User: I have a nanobody designed against a DUF2188 family protein from a Chitinophaga species.

Target: MPWYNGDYPPSYKNKPVKVRNKAVEIANALLAEGMPEGVAIATGLKRARETFSNKNANKSRKKPLSTKRSRAKSDDEDSHV

Starting design: QVQLVESGGGLVQAGGSLRLSCGASGTISDLDATGWYRQASGKQRELVASIFINGATTYADSVKGRFTISRDNAKNTVYLQMNSLKPEDTAVYYCKALSTGGIRAKSYWGQGTQVTVSS

Modelled complex:
Amino acid sequence: MPWYNGDYPPSYKNKPVKVRNKAVEIANALLAEGMPEGVAIATGLKRARETFSNKNANKSRKKPLSTKRSRAKSDDEDSHV
Amino acid sequence: QVQLVESGGGLVQAGGSLRLSCGASGTISDLDATGWYRQASGKQRELVASIFINGATTYADSVKGRFTISRDNAKNTVYLQMNSLKPEDTAVYYCKALSTGGIRAKSYWGQGTQVTVSS
């Protein structure tokens, strides 16, 4: 059964919102291609995780921000690239 | 970008067999689903068969036991083997591929190939 309007399969409950929304999109598309629901749910999650697991390969500028504060918010912040 | 080209359509007598091929410019093994749809004159396009990235297949009830979908990754090709053909199988057959790896799911369609089954 397809999921709309923010709905999702129970197994997606504890997934990050970006992963969950992508997984629902994929699962709905697979259901439209005739995939059985259980397989579509599992495949949708797997593919969604793969989609977002490569985000660190894009060289995110900041990974942790534990003790280092971002640069002070002042007019000078704009001087950087 | 994926481009799909169907081939293998034609005229065949009822009870006969035909094999459709769908060749892809991209790697088909990376597509989440590839399948065949058909549209008879004056009717809605309907799913015939799909093969998924994990190898699972599905079929419309009207073709189960007569049609077989398969994939050859080395040839970048998906096949539809159609046996025991009936006049009601007459339609334009379209290859469709689904990719979900981008920002949004994306479907690709071939141009279609005519299958005509004479009585």

How does it sit?

Expert: With each chain numbered sequentially, the binder's CDR3 lies along the target helix bearing K22, E25, I26 and A29. Binder A33, Y37, S50, F52 and K96 surround target E33, while binder D32 pairs with target R47. All structures and outcomes here are computed predictions, not measurements.

User: What do the binder substitutions D32→Y and F52→M do?

Expert: D32 forms that salt bridge, and F52 rests against target L30, E33 and M35. The variant underperforms the starting design in silico. It has no reliable pose, so neither substitution can be singled out.

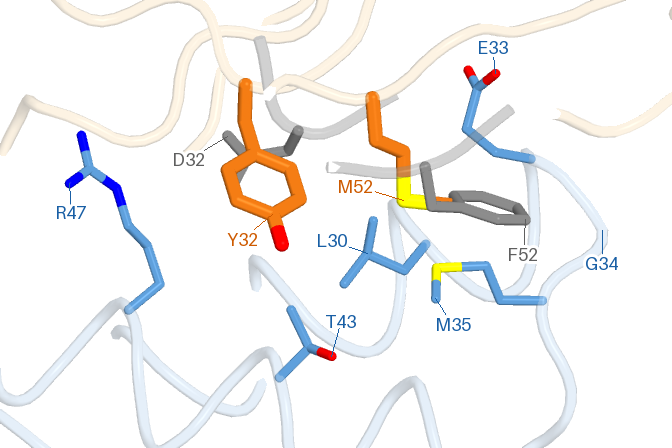
D32→Y and F52→M near target L30, E33, M35 and R47, with old side chains gray, new ones orange and target residues blue. Here and below, any dashes link polar atoms that lie close in one sampled model; some don't hold up in repeat predictions, and the text doesn't count them.

User: And A105→I?

Expert: A105, in CDR3, touches target E25 and hydrogen-bonds to it through the backbone. This variant outperforms the start in silico and becomes the incumbent, the best so far. Isoleucine spans target E25, I26 and A29. That wider nonpolar contact probably outweighs losing the backbone bonds from binder 105 to E25 and binder T100 to K22.

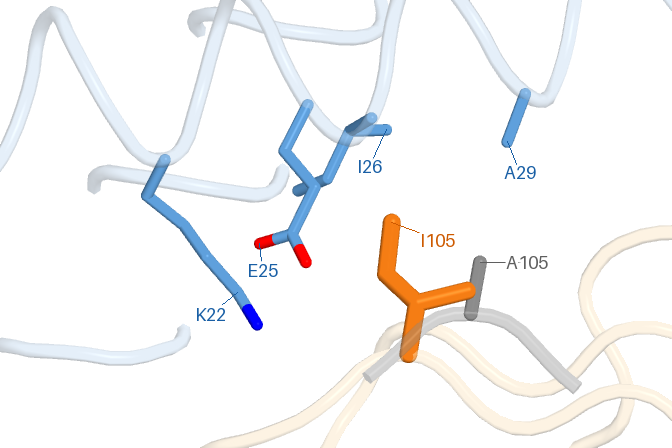
A105→I beside target E25, I26 and A29.

User: What about D32→Y with I105→L?

Expert: D32 pairs with target R47, and I105 covers the helix. The combination underperforms in silico, with no dependable pose. Both variants carrying Y32 behave this way, casting suspicion on it without isolating it.

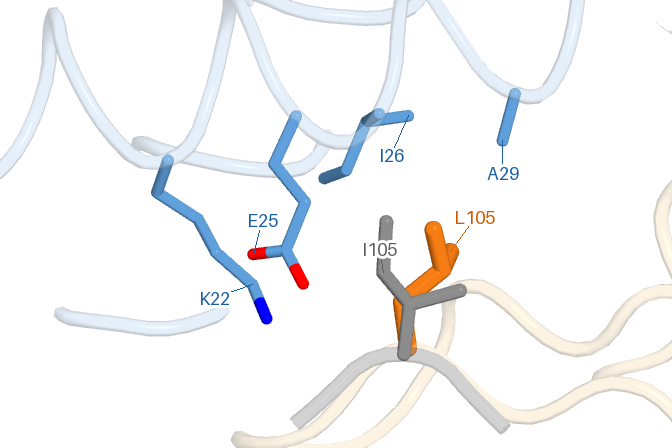
I105→L beside target E25, I26 and A29.

User: I103→Q?

Expert: I103, in CDR3, bonds to target K22 through its backbone. In silico, the variant is level with the incumbent. Glutamine keeps that bond, suggesting the side chain matters little.

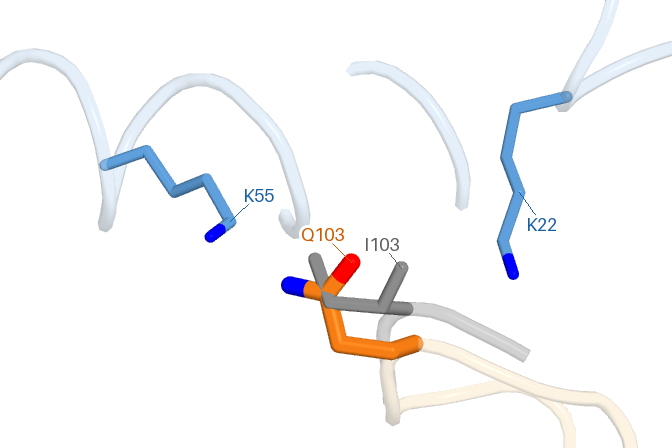
I103→Q near target K22 and K55.

User: I103→W together with I105→V?

Expert: I103 supplies the backbone bond, and I105 touches target E25, I26 and A29. The computed result is about even, so the incumbent stays. W103 preserves its bond. The shorter V105 loses A29 but regains the backbone bond to E25, perhaps a fair trade.

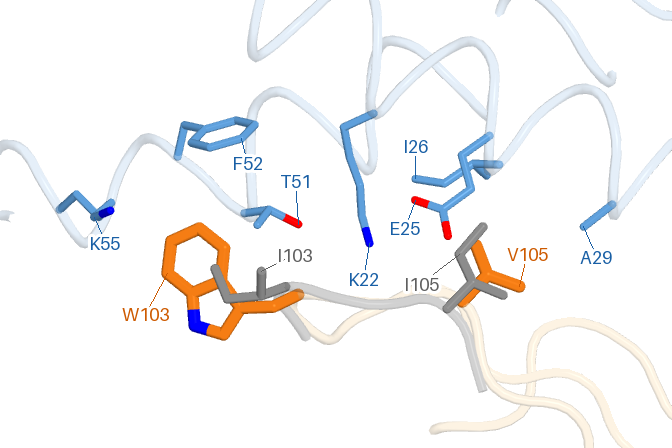
I103→W and I105→V with target K22, E25, I26 and A29.

User: How about A56→L and I103→L?

Expert: A56, in CDR2, has no steady contact, while I103 holds target K22. The pair outperforms the incumbent in silico, and both are carried forward. L56 reaches target P36, L103 keeps the backbone bond, and target G34 now touches binder F52 instead of T58. Leucine against the nonpolar proline ring is a plausible gain, though neither substitution is tested alone.

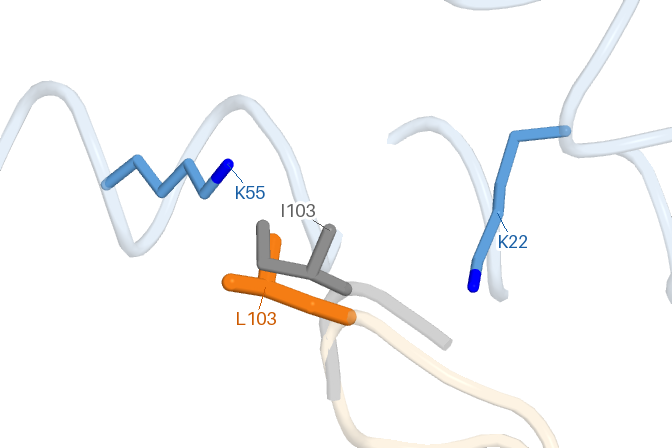
I103→L near target K22 and K55.

User: K96→T with I105→M?

Expert: K96, in CDR3, makes a salt bridge to target E33, and I105 lies on the helix. Together the substitutions underperform in silico. Methionine touches the same residues as isoleucine, but threonine scarcely reaches E33, so the lost charge pairing is the likelier cause.

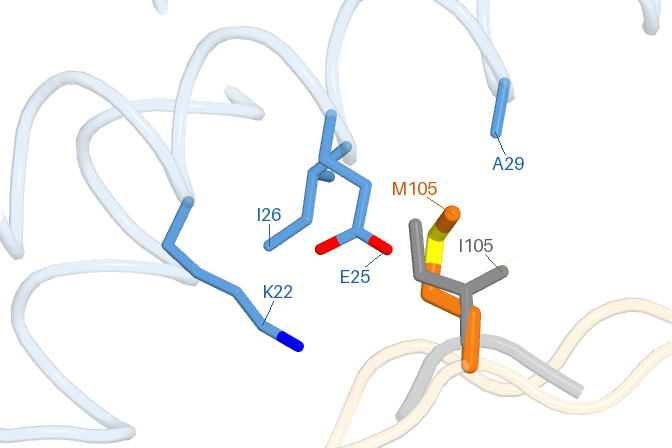
I105→M beside target E25, I26 and A29.

User: R104→P with I105→A?

Expert: R104 only grazes target K22, whereas I105 spans E25, I26 and A29. The variant roughly ties the incumbent in silico. Proline makes little contact, and alanine gives up I26 and A29. Backbone bonds return from binder 105 to E25 and T100 to K22, while L103 loses its own. The rearranged loop may compensate, so isoleucine's advantage seems to depend on context.

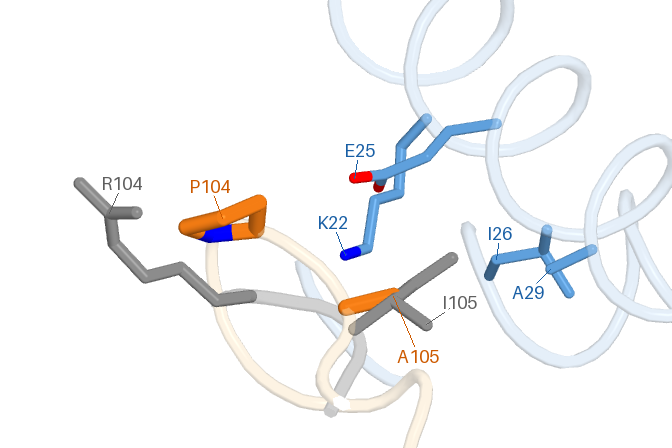
R104→P and I105→A with target K22, E25, I26 and A29.

User: R104→D alone?

Expert: The arginine brushes target K22. Reversing its charge makes no clear difference in silico, and the incumbent stands. Aspartate also barely meets K22, forming no salt bridge.

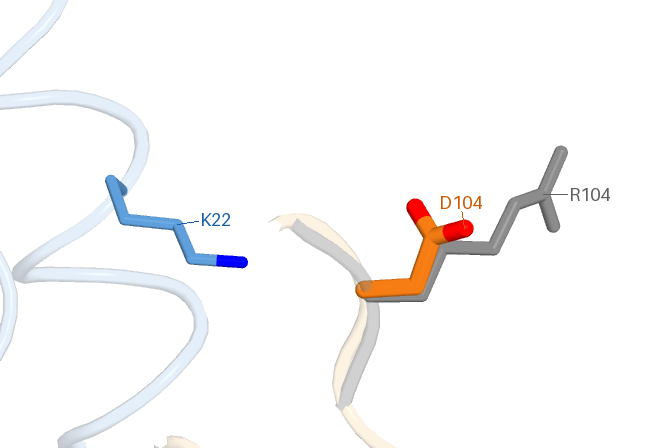
R104→D near target K22.

User: What happens with A33→E?

Expert: Binder A33, in CDR1, sits against target E33. This variant underperforms in silico by a wide margin. The new glutamate puts two negative charges close together, which probably repel, and binder F52 loses target G34.

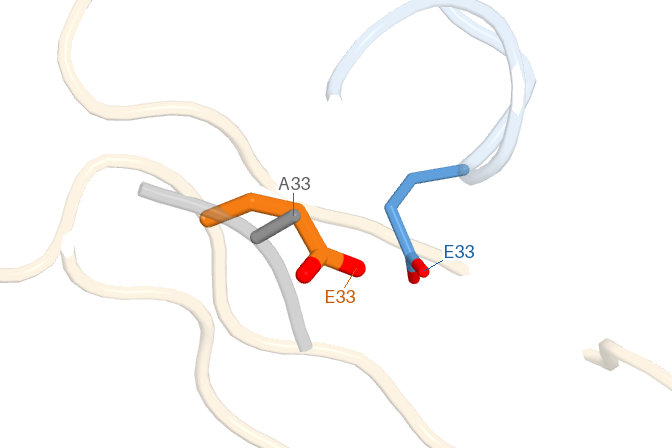
Binder A33→E next to target E33.

User: F52→W plus L98→G?

Expert: Binder F52 covers target E33, G34 and M35, and L98 touches target A29. In silico, the pair badly underperforms. No trustworthy pose emerges. A bulkier ring could crowd the site, and glycine removes a nonpolar side chain, but their effects cannot be separated.

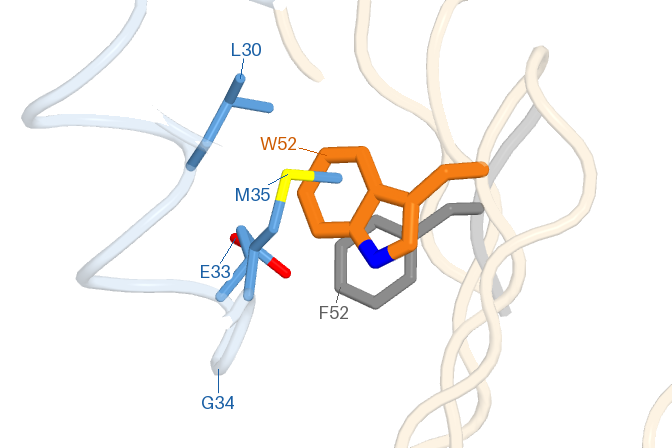
Binder F52→W with target L30, E33, G34 and M35.

User: A33→N and T58→I?

Expert: Binder A33 touches target E33, while T58, in CDR2, skims E33, G34 and P36. The variant heavily underperforms in silico. N33 hydrogen-bonds to E33 and I58 meets target M35 and P36, yet binder L47 and S50 lose their hold on E33, and F52 loses G34. The larger side chains may displace a snug arrangement.

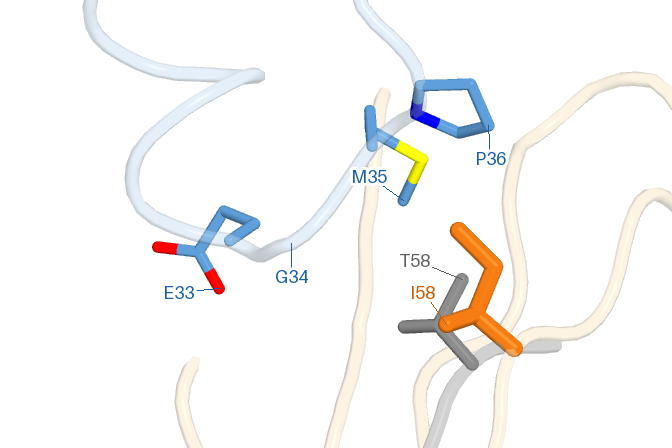
T58→I with target E33, G34, M35 and P36.

User: D32→N with I105→L?

Expert: D32, in CDR1, pairs with target R47, and I105 reaches along the helix to A29. This one underperforms the incumbent in silico. Neutral asparagine keeps only a hydrogen bond to R47, and leucine misses A29. Other variants lose A29 without evident cost, which points tentatively to the salt bridge.

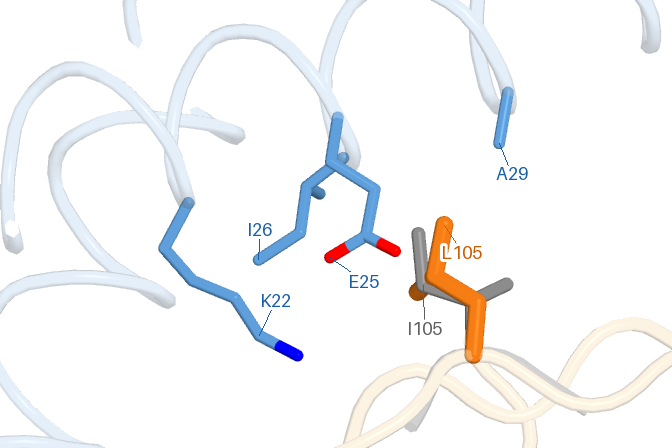
I105→L beside target E25, I26 and A29.

User: S50→H and L103→W?

Expert: S50, in CDR2, hydrogen-bonds to the backbone of target E33, and L103's backbone holds K22. The variant underperforms sharply in silico. Histidine adds a bond to E33 and tryptophan reaches target T51, F52 and K55, but binder L47 and F52 both lose E33. Since W103 is tolerated in an earlier variant, crowding by histidine is the stronger suspect.

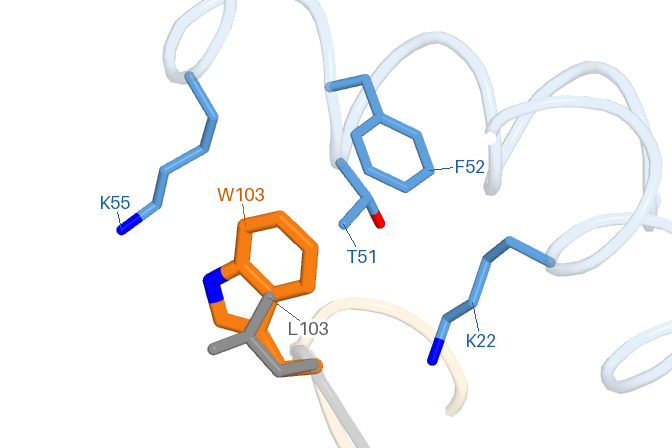
L103→W with target K22, T51, F52 and K55.

User: L56→F?

Expert: L56 rests on target P36. Phenylalanine underperforms it in silico. The ring still touches P36, and binder T58 regains G34, so the contacts do not explain the drop.

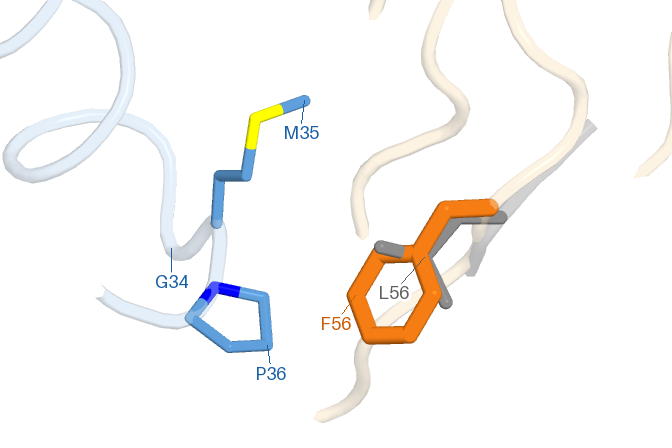
L56→F near target G34, M35 and P36.

User: T100→V with R104→D?

Expert: T100, in CDR3, touches target I26 and hydrogen-bonds to R47, while R104 grazes K22. The variant outperforms the incumbent in silico and replaces it. Valine lies against both I26 and R47, and D104 remains peripheral. Because R104→D alone changes little, valine probably supplies the gain, its methyl group suiting these neighbors better than threonine's hydroxyl.

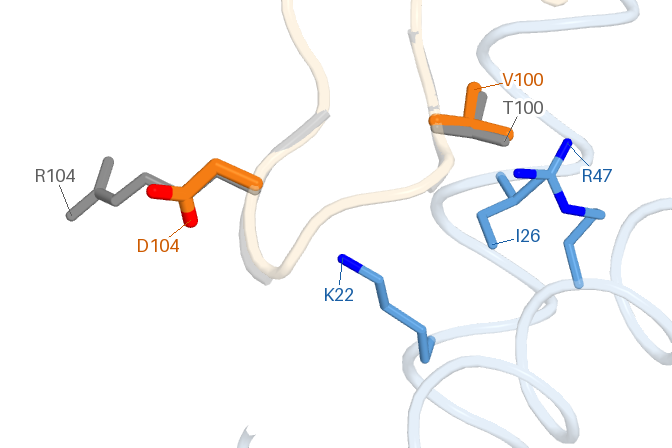
T100→V and R104→D with target K22, I26 and R47.

User: Which design is best overall?

Expert: That variant, carrying A56→L, T100→V, I103→L, R104→D and A105→I. It far outperforms the start in silico, with a confidently predicted interface.

Final design: QVQLVESGGGLVQAGGSLRLSCGASGTISDLDATGWYRQASGKQRELVASIFINGLTTYADSVKGRFTISRDNAKNTVYLQMNSLKPEDTAVYYCKALSVGGLDIKSYWGQGTQVTVSS

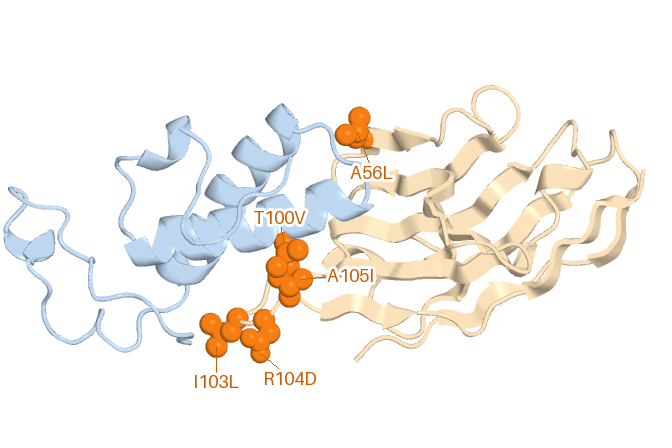
The final complex, target pale blue and binder pale orange, with side chains that differ from the start as orange spheres.

User: What does this target want from a binder?

Expert: The predictions favor a close fit around target E33: small binder residues at 33 and 50, lysine at 96 for the charge, and Y37, L47 and F52 alongside. They also favor aspartate at binder 32, opposite target R47. Aliphatic side chains suit the remaining patches, with binder L98, V100 and I105 on the helix around I26 and A29, and L56 on P36. Binder 103 contributes mainly its backbone and, like 104, tolerates varied side chains.

The predictions disfavor negative charge beside target E33 and phenylalanine at binder 56. From paired substitutions, they also caution against breaking either salt bridge or adding bulk around E33, even when it brings a new hydrogen bond.